The binder covers a patch near the N-terminus of a HIT family protein from Ferrovibrio sp. The patch takes in one side of a short helix, the stretch of loop that follows it, and part of a second loop further along the chain. The binder itself is a 75-residue minibinder. All structures and outcomes described here come from computational prediction and assessment of the interface, and none has been measured.

Target sequence: MTGLPHDDGCIFCKIVKGEALSFKVYEDDLSFAIMDINPFNHGHTLVLSKGHYTNLHEANEDAVAAVARTAKKIAAAVVDAVPNDGVNIVQANGPGAAQSVQHYHLHILPRRLGDNAKLNWSLTPGDHEIIAKQAADIRARL

Starting binder: SREAEIRRQVLEKVRRSLRAYGVEPRPEMRIERDGDIYHVFVYDEEGNYYEAIVRVELDGDKILPFPIIFKKGSQ

In the starting model, Ala20 and Tyr21 of the binder's first helix lie against target Phe23, and Tyr21 also covers target Leu21 and Ser22. Binder Tyr50, on the third strand, meets target Leu21. Along the binder's fourth strand, Pro67 rests on target Ile37 and Asn38, and Ile69 on target Ile11. Binder Phe70 and Lys72 form backbone hydrogen bonds with target Leu21 and Glu19, respectively. Each mutant is built on the current lead, the best design so far, and compared with it.

Swapping tyrosine 50 to glutamate and proline 67 to glycine gives a mutant that is predicted to bind worse than the starting design. The model cannot place it reliably, so its contacts are unknown. Glutamate puts a charge where a ring lay against target Leu21, and glycine removes the side chain that met target Ile37 and Asn38. Either could be responsible.

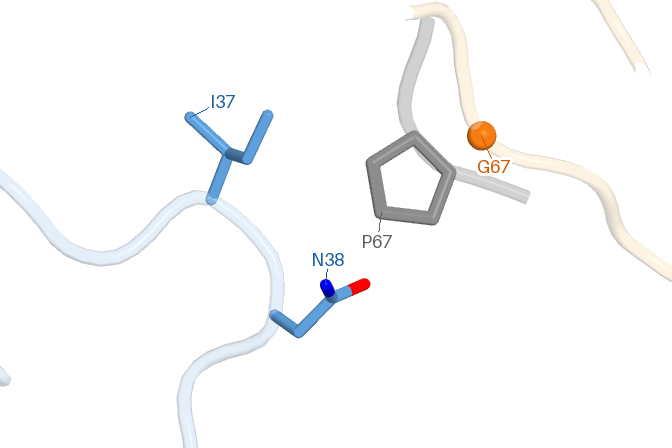
Proline 67 to glycine near target Ile37 and Asn38, with the mutant laid onto the earlier pose; in the close-ups, old side chains are gray, new ones orange and target residues blue. Throughout, dashed lines are the polar contacts of just the one model drawn; a bond that most other predictions lack is treated as absent in the text.

Tyrosine 21 to methionine, together with tyrosine 50 to threonine, ranks lower, again without a dependable binding position. Both tyrosines touched target Leu21. A flexible chain and a short polar group probably cover that leucine less well than aromatic rings, though the two effects cannot be separated. The starting design stays in place.

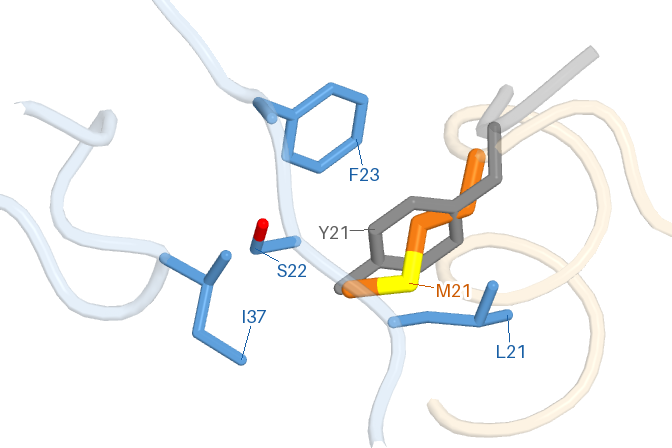
Tyrosine 21 to methionine, with target Leu21, Ser22, Phe23 and Ile37.

Tyrosine 21 to phenylalanine, on its own, brings a large predicted gain. The ring still covers target Leu21, Ser22 and Phe23, but the binder shifts. Binder Phe66 now lies on target Ile37 and hydrogen bonds through its backbone to Asn38, while binder Ile68 reaches target Ile11. Binder Pro67 loses its packing on Ile37, and binder Phe70 gives up both its packing and its backbone bond with target Leu21. The swap removes only a hydroxyl, which suggests that this largely nonpolar spot prefers a plain ring, although the new pose may also contribute. This mutant becomes the current lead.

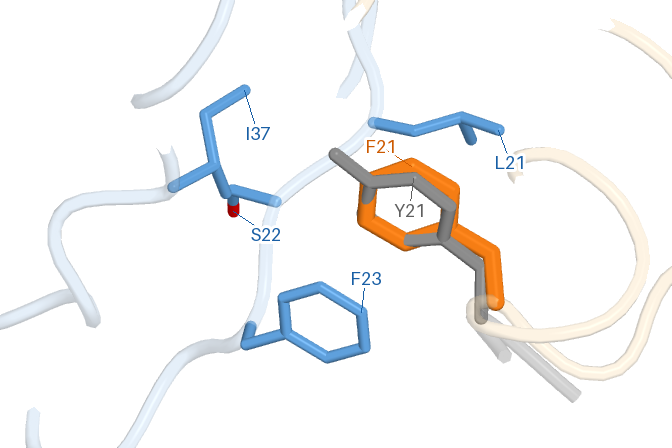
Tyrosine 21 to phenylalanine, beside target Leu21, Ser22, Phe23 and Ile37.

Leucine 18 to methionine with phenylalanine 21 to isoleucine is predicted to bind much worse. No trustworthy complex emerges. Both swaps lie in the first helix, where Leu18 only grazed target Leu21 and Phe21 spanned the loop from Leu21 to Phe23. Losing the broad ring to a shorter, branched side chain is the likelier cause, but the pair leaves that unproven.

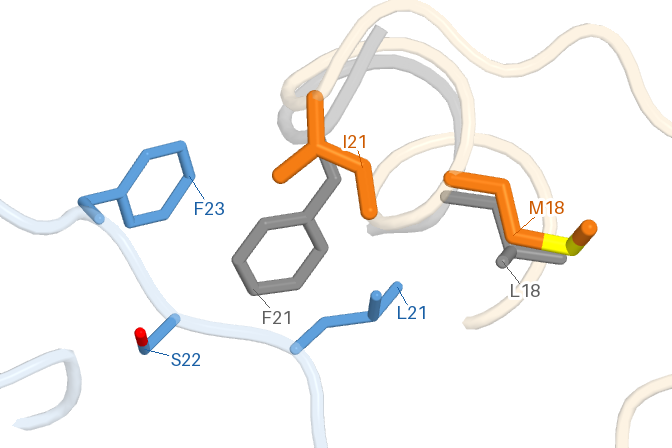
Phenylalanine 21 to isoleucine and leucine 18 to methionine, laid onto the earlier pose, with target Leu21, Ser22 and Phe23.

A mutant carrying leucine 64 to tyrosine and proline 65 to leucine ranks higher. Neither new side chain, both on the fourth strand, keeps steady contact with the target, whereas Pro65 had brushed Asn38. Neighboring Phe66 trades its packing on target Ile37 and its backbone bond to Asn38 for packing against Asn38. These contacts do not clearly explain the result, which may come from a change in how the strand sits. Both swaps are carried forward in the current lead.

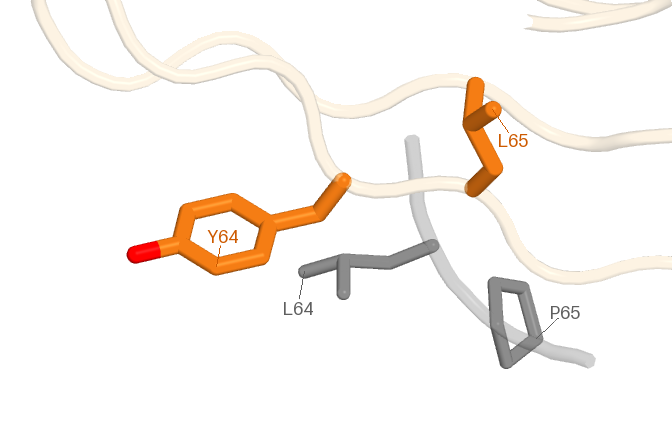
Proline 65 to leucine and leucine 64 to tyrosine, with the old binder laid onto the new pose and no target residue close enough to draw.

Changing phenylalanine 66 to glutamine is predicted to destabilize the complex. The phenylalanine lay against target Asn38, and the glutamine hardly reaches it. Two amides could in principle hydrogen bond, but no such bond appears. The broad surface of the ring seems more useful here than a polar partner for the asparagine.

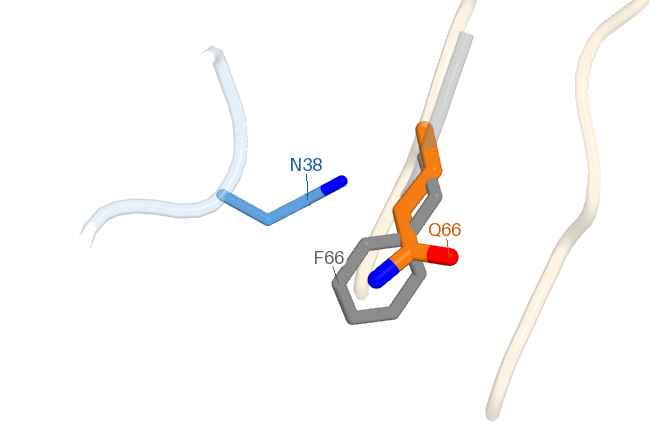
Phenylalanine 66 to glutamine, next to target Asn38.

With phenylalanine 70 to lysine and lysine 71 to leucine, the predicted loss is large, and the binder's placement becomes uncertain. In the current lead, Phe70 sits against target Ile11, Lys14 and Ala20, and the backbone of Lys71 bonds with target Glu19. A lysine at 70 would bring positive charge close to target Lys14 while removing a hydrophobic ring. That is a plausible cause, though this mutant cannot distinguish between its two swaps.

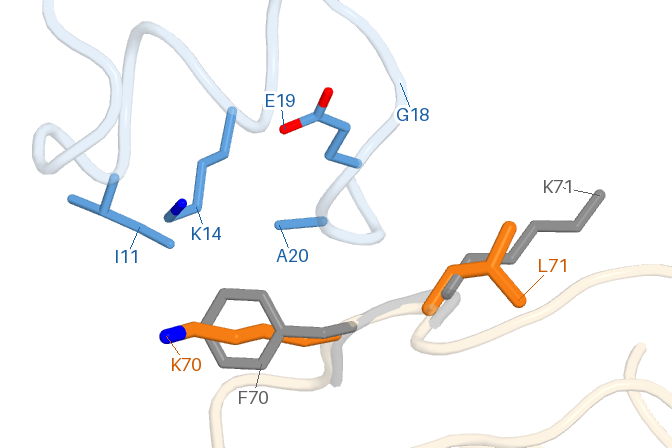
Phenylalanine 70 to lysine and lysine 71 to leucine, with target Ile11, Lys14, Gly18, Glu19 and Ala20.

Alanine 20 to serine plus phenylalanine 21 to isoleucine ranks far lower. The model finds no convincing arrangement for the complex. Serine adds a hydroxyl where the alanine methyl met target Phe23, and isoleucine removes the adjacent ring. Both mutants with isoleucine at 21 fare badly, which casts suspicion on it, but each also carries another swap.

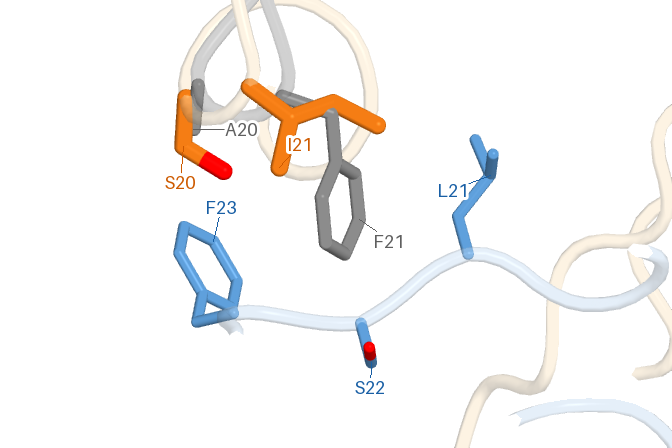
Phenylalanine 21 to isoleucine and alanine 20 to serine, by target Leu21, Ser22 and Phe23.

The pair isoleucine 68 to leucine and phenylalanine 70 to glutamate is predicted to bind worse. Leu68 sits more fully on target Ile11 than the isoleucine did. Glu70 keeps contact with target Lys14 and Ala20 and forms a salt bridge with the lysine, but it loses Ile11. An exposed salt bridge often gains little because water competes for both charges, and here it may not repay the loss of the ring. The current lead is unchanged.

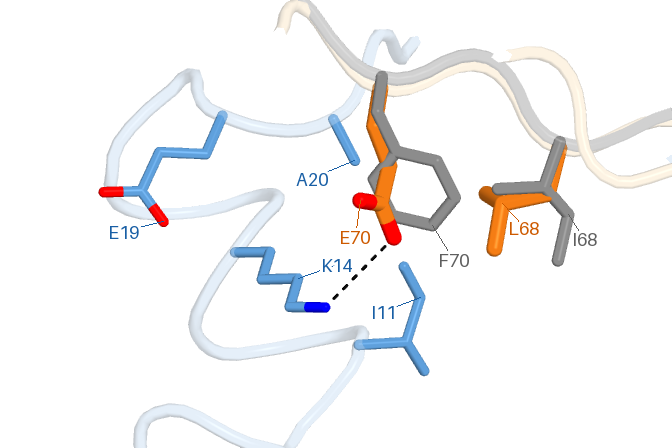
Phenylalanine 70 to glutamate and isoleucine 68 to leucine, with target Ile11, Lys14, Glu19 and Ala20.

A predicted loss follows from swapping proline 67 to valine. Both residues make only glancing contact with target Ile37, so the contacts offer no explanation, and the proline stays in the current lead.

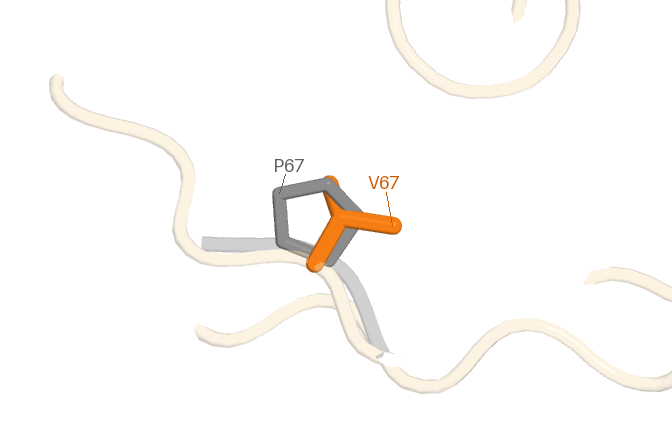
Proline 67 to valine, with no target residue near enough to be drawn.

Proline 67 to phenylalanine, combined with lysine 71 to leucine, is predicted to stabilize the complex. Where the proline skimmed target Ile37, Phe67 makes a backbone hydrogen bond to Asn38. Position 71 exchanges its backbone bond with target Glu19 for packing against Lys14, whose long carbon chain can suit a leucine.

The pose also moves, and the strand appears to slide by about one residue. Binder Ile69 leaves target Leu21 and settles on Ile11, Lys14 and Ala20. Binder Phe70 leaves Ile11, takes over the backbone bond with target Leu21, and lies against that leucine and Ile37. Neither swap can be credited alone, but both enter the current lead. Leucine 71 is evidently tolerated here, which points to lysine 70 as the trouble in the earlier pairing.

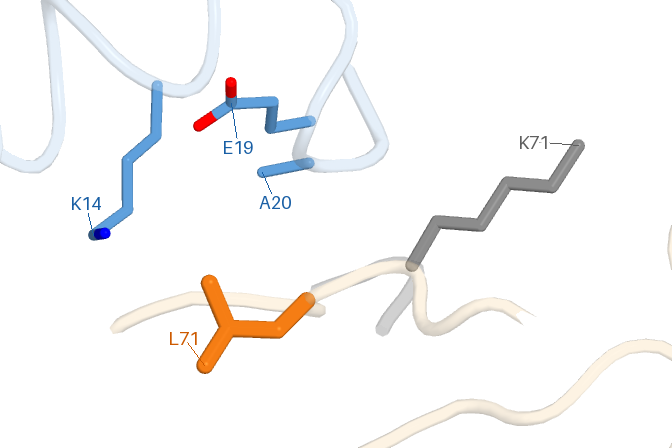
Lysine 71 to leucine near target Lys14, Glu19 and Ala20, with the old binder laid onto the new pose.

The mutant with phenylalanine 66 to alanine and phenylalanine 67 to asparagine ranks lower. Both new residues only brush target Asn38, replacing the packing from 66 and the backbone bond from 67. Binder Ile68 picks up a backbone bond to Asn38 and binder Phe21 reaches target Ile37. However, binder Ile69 loses target Lys14 and Ala20, and binder Leu71 also loses Lys14. Removing the two rings seems to loosen packing further along the strand.

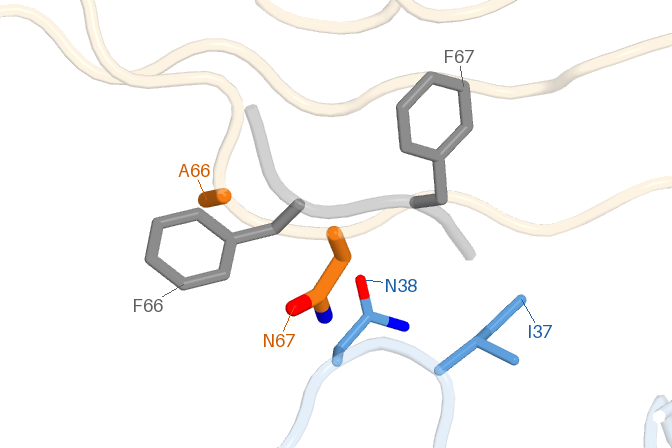
Phenylalanine 67 to asparagine and phenylalanine 66 to alanine, with target Ile37 and Asn38.

Phenylalanine 21 to histidine is predicted to bind worse. Histidine covers the same target residues, Leu21, Ser22 and Phe23, while contact with target Ile37 passes from binder Phe70 to Phe67. The smaller, more polar ring is probably a poorer match for this surface, in keeping with the preference for phenylalanine over tyrosine.

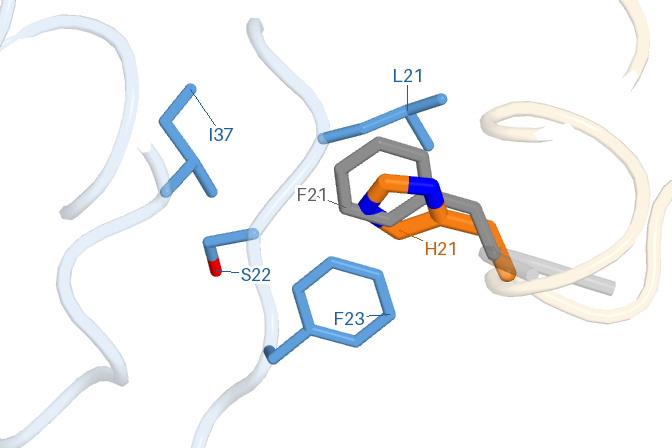
Phenylalanine 21 to histidine, against target Leu21, Ser22, Phe23 and Ile37.

Swapping phenylalanine 21 to tryptophan also gives a predicted loss. The larger ring keeps the loop contacts, extends to target Ile37 and hydrogen bonds to the backbone of target Ser22. Meanwhile binder Phe70 loses Ile37, so the tryptophan may be crowding it out. The added contacts do not yield a better design, and Phe21 is retained.

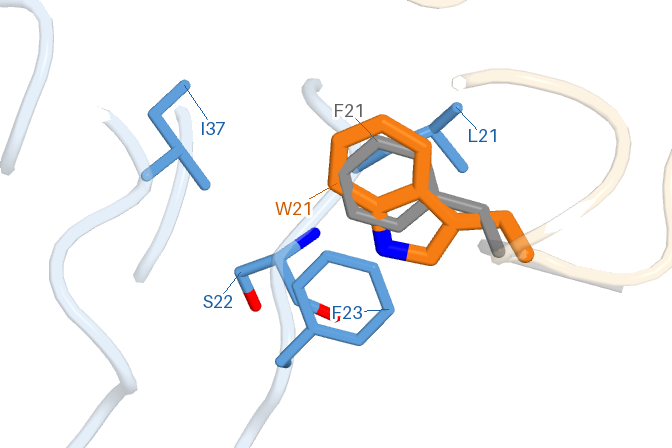
Phenylalanine 21 to tryptophan, with target Leu21, Ser22, Phe23 and Ile37.

Phenylalanine 70 to arginine is predicted to destabilize the complex severely, leaving no reliable binding position. In the current lead, this ring lies against target Leu21 and Ile37 while its backbone bonds with the leucine. A charged group is likely a poor fit between these hydrophobic side chains. This single swap supports what the lysine and glutamate mutants suggested about position 70.

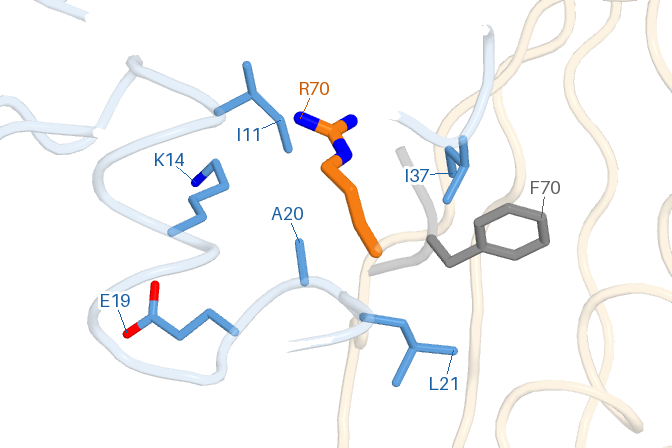
Phenylalanine 70 to arginine, with target Ile11, Lys14, Glu19, Ala20, Leu21 and Ile37.

Leucine 18 to arginine together with phenylalanine 66 to isoleucine ranks much lower. Arg18 loses the leucine's light touch on target Leu21, and Ile66 scarcely meets target Asn38. Contact with target Ile37 again moves from binder Phe70 to Phe67. Weaker packing at 66 echoes the glutamine and alanine mutants, but these modest changes do not fully explain so large a drop. The arginine could also be disturbing the binder's own fold.

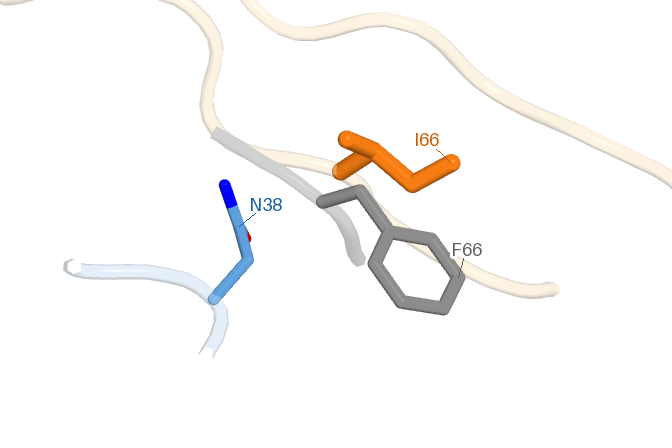
Phenylalanine 66 to isoleucine, beside target Asn38.

The best design overall carries five swaps: tyrosine 21 to phenylalanine, leucine 64 to tyrosine, proline 65 to leucine, proline 67 to phenylalanine and lysine 71 to leucine. It is predicted to bind far better than the starting design, and its interface is modelled with confidence.

Final binder: SREAEIRRQVLEKVRRSLRAFGVEPRPEMRIERDGDIYHVFVYDEEGNYYEAIVRVELDGDKIYLFFIIFLKGSQ

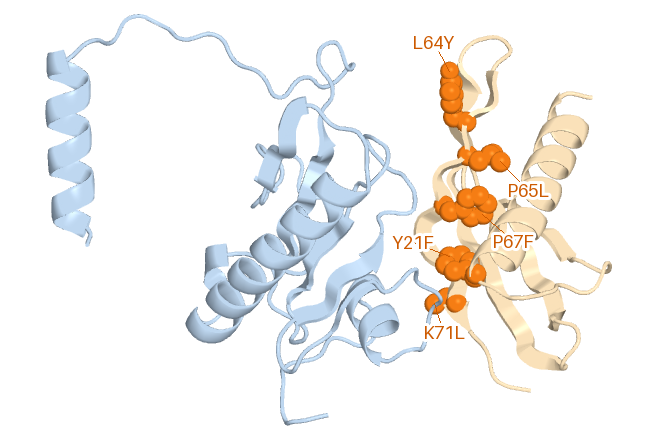
The whole final complex, with the target pale blue, the binder pale orange and the side chains that differ from the start as orange spheres.

For this target, the predictions favor hydrophobic side chains arranged around a strand that hydrogen bonds to the target's backbone. Binder position 21 does best with phenylalanine over target Leu21, Ser22 and Phe23, flanked by Ala20 and Tyr50, which are only ever changed in pairs with other positions. Phenylalanine is also favored at 70, against target Leu21 and Ile37, and at 66, against Asn38. Binder Ile69 and Leu71 supply aliphatic packing around target Lys14. Backbone bonds from binder Phe67, Phe70 and Lys72 hold the strand to target Asn38, Leu21 and Glu19, and Lys72 also bonds to the backbone of target Gly18.

The predictions argue against charge at 70, smaller side chains at 66, and rings at 21 that are larger or more polar than phenylalanine. They give no reason to trade a well-seated hydrophobic ring for an added salt bridge or hydrogen bond.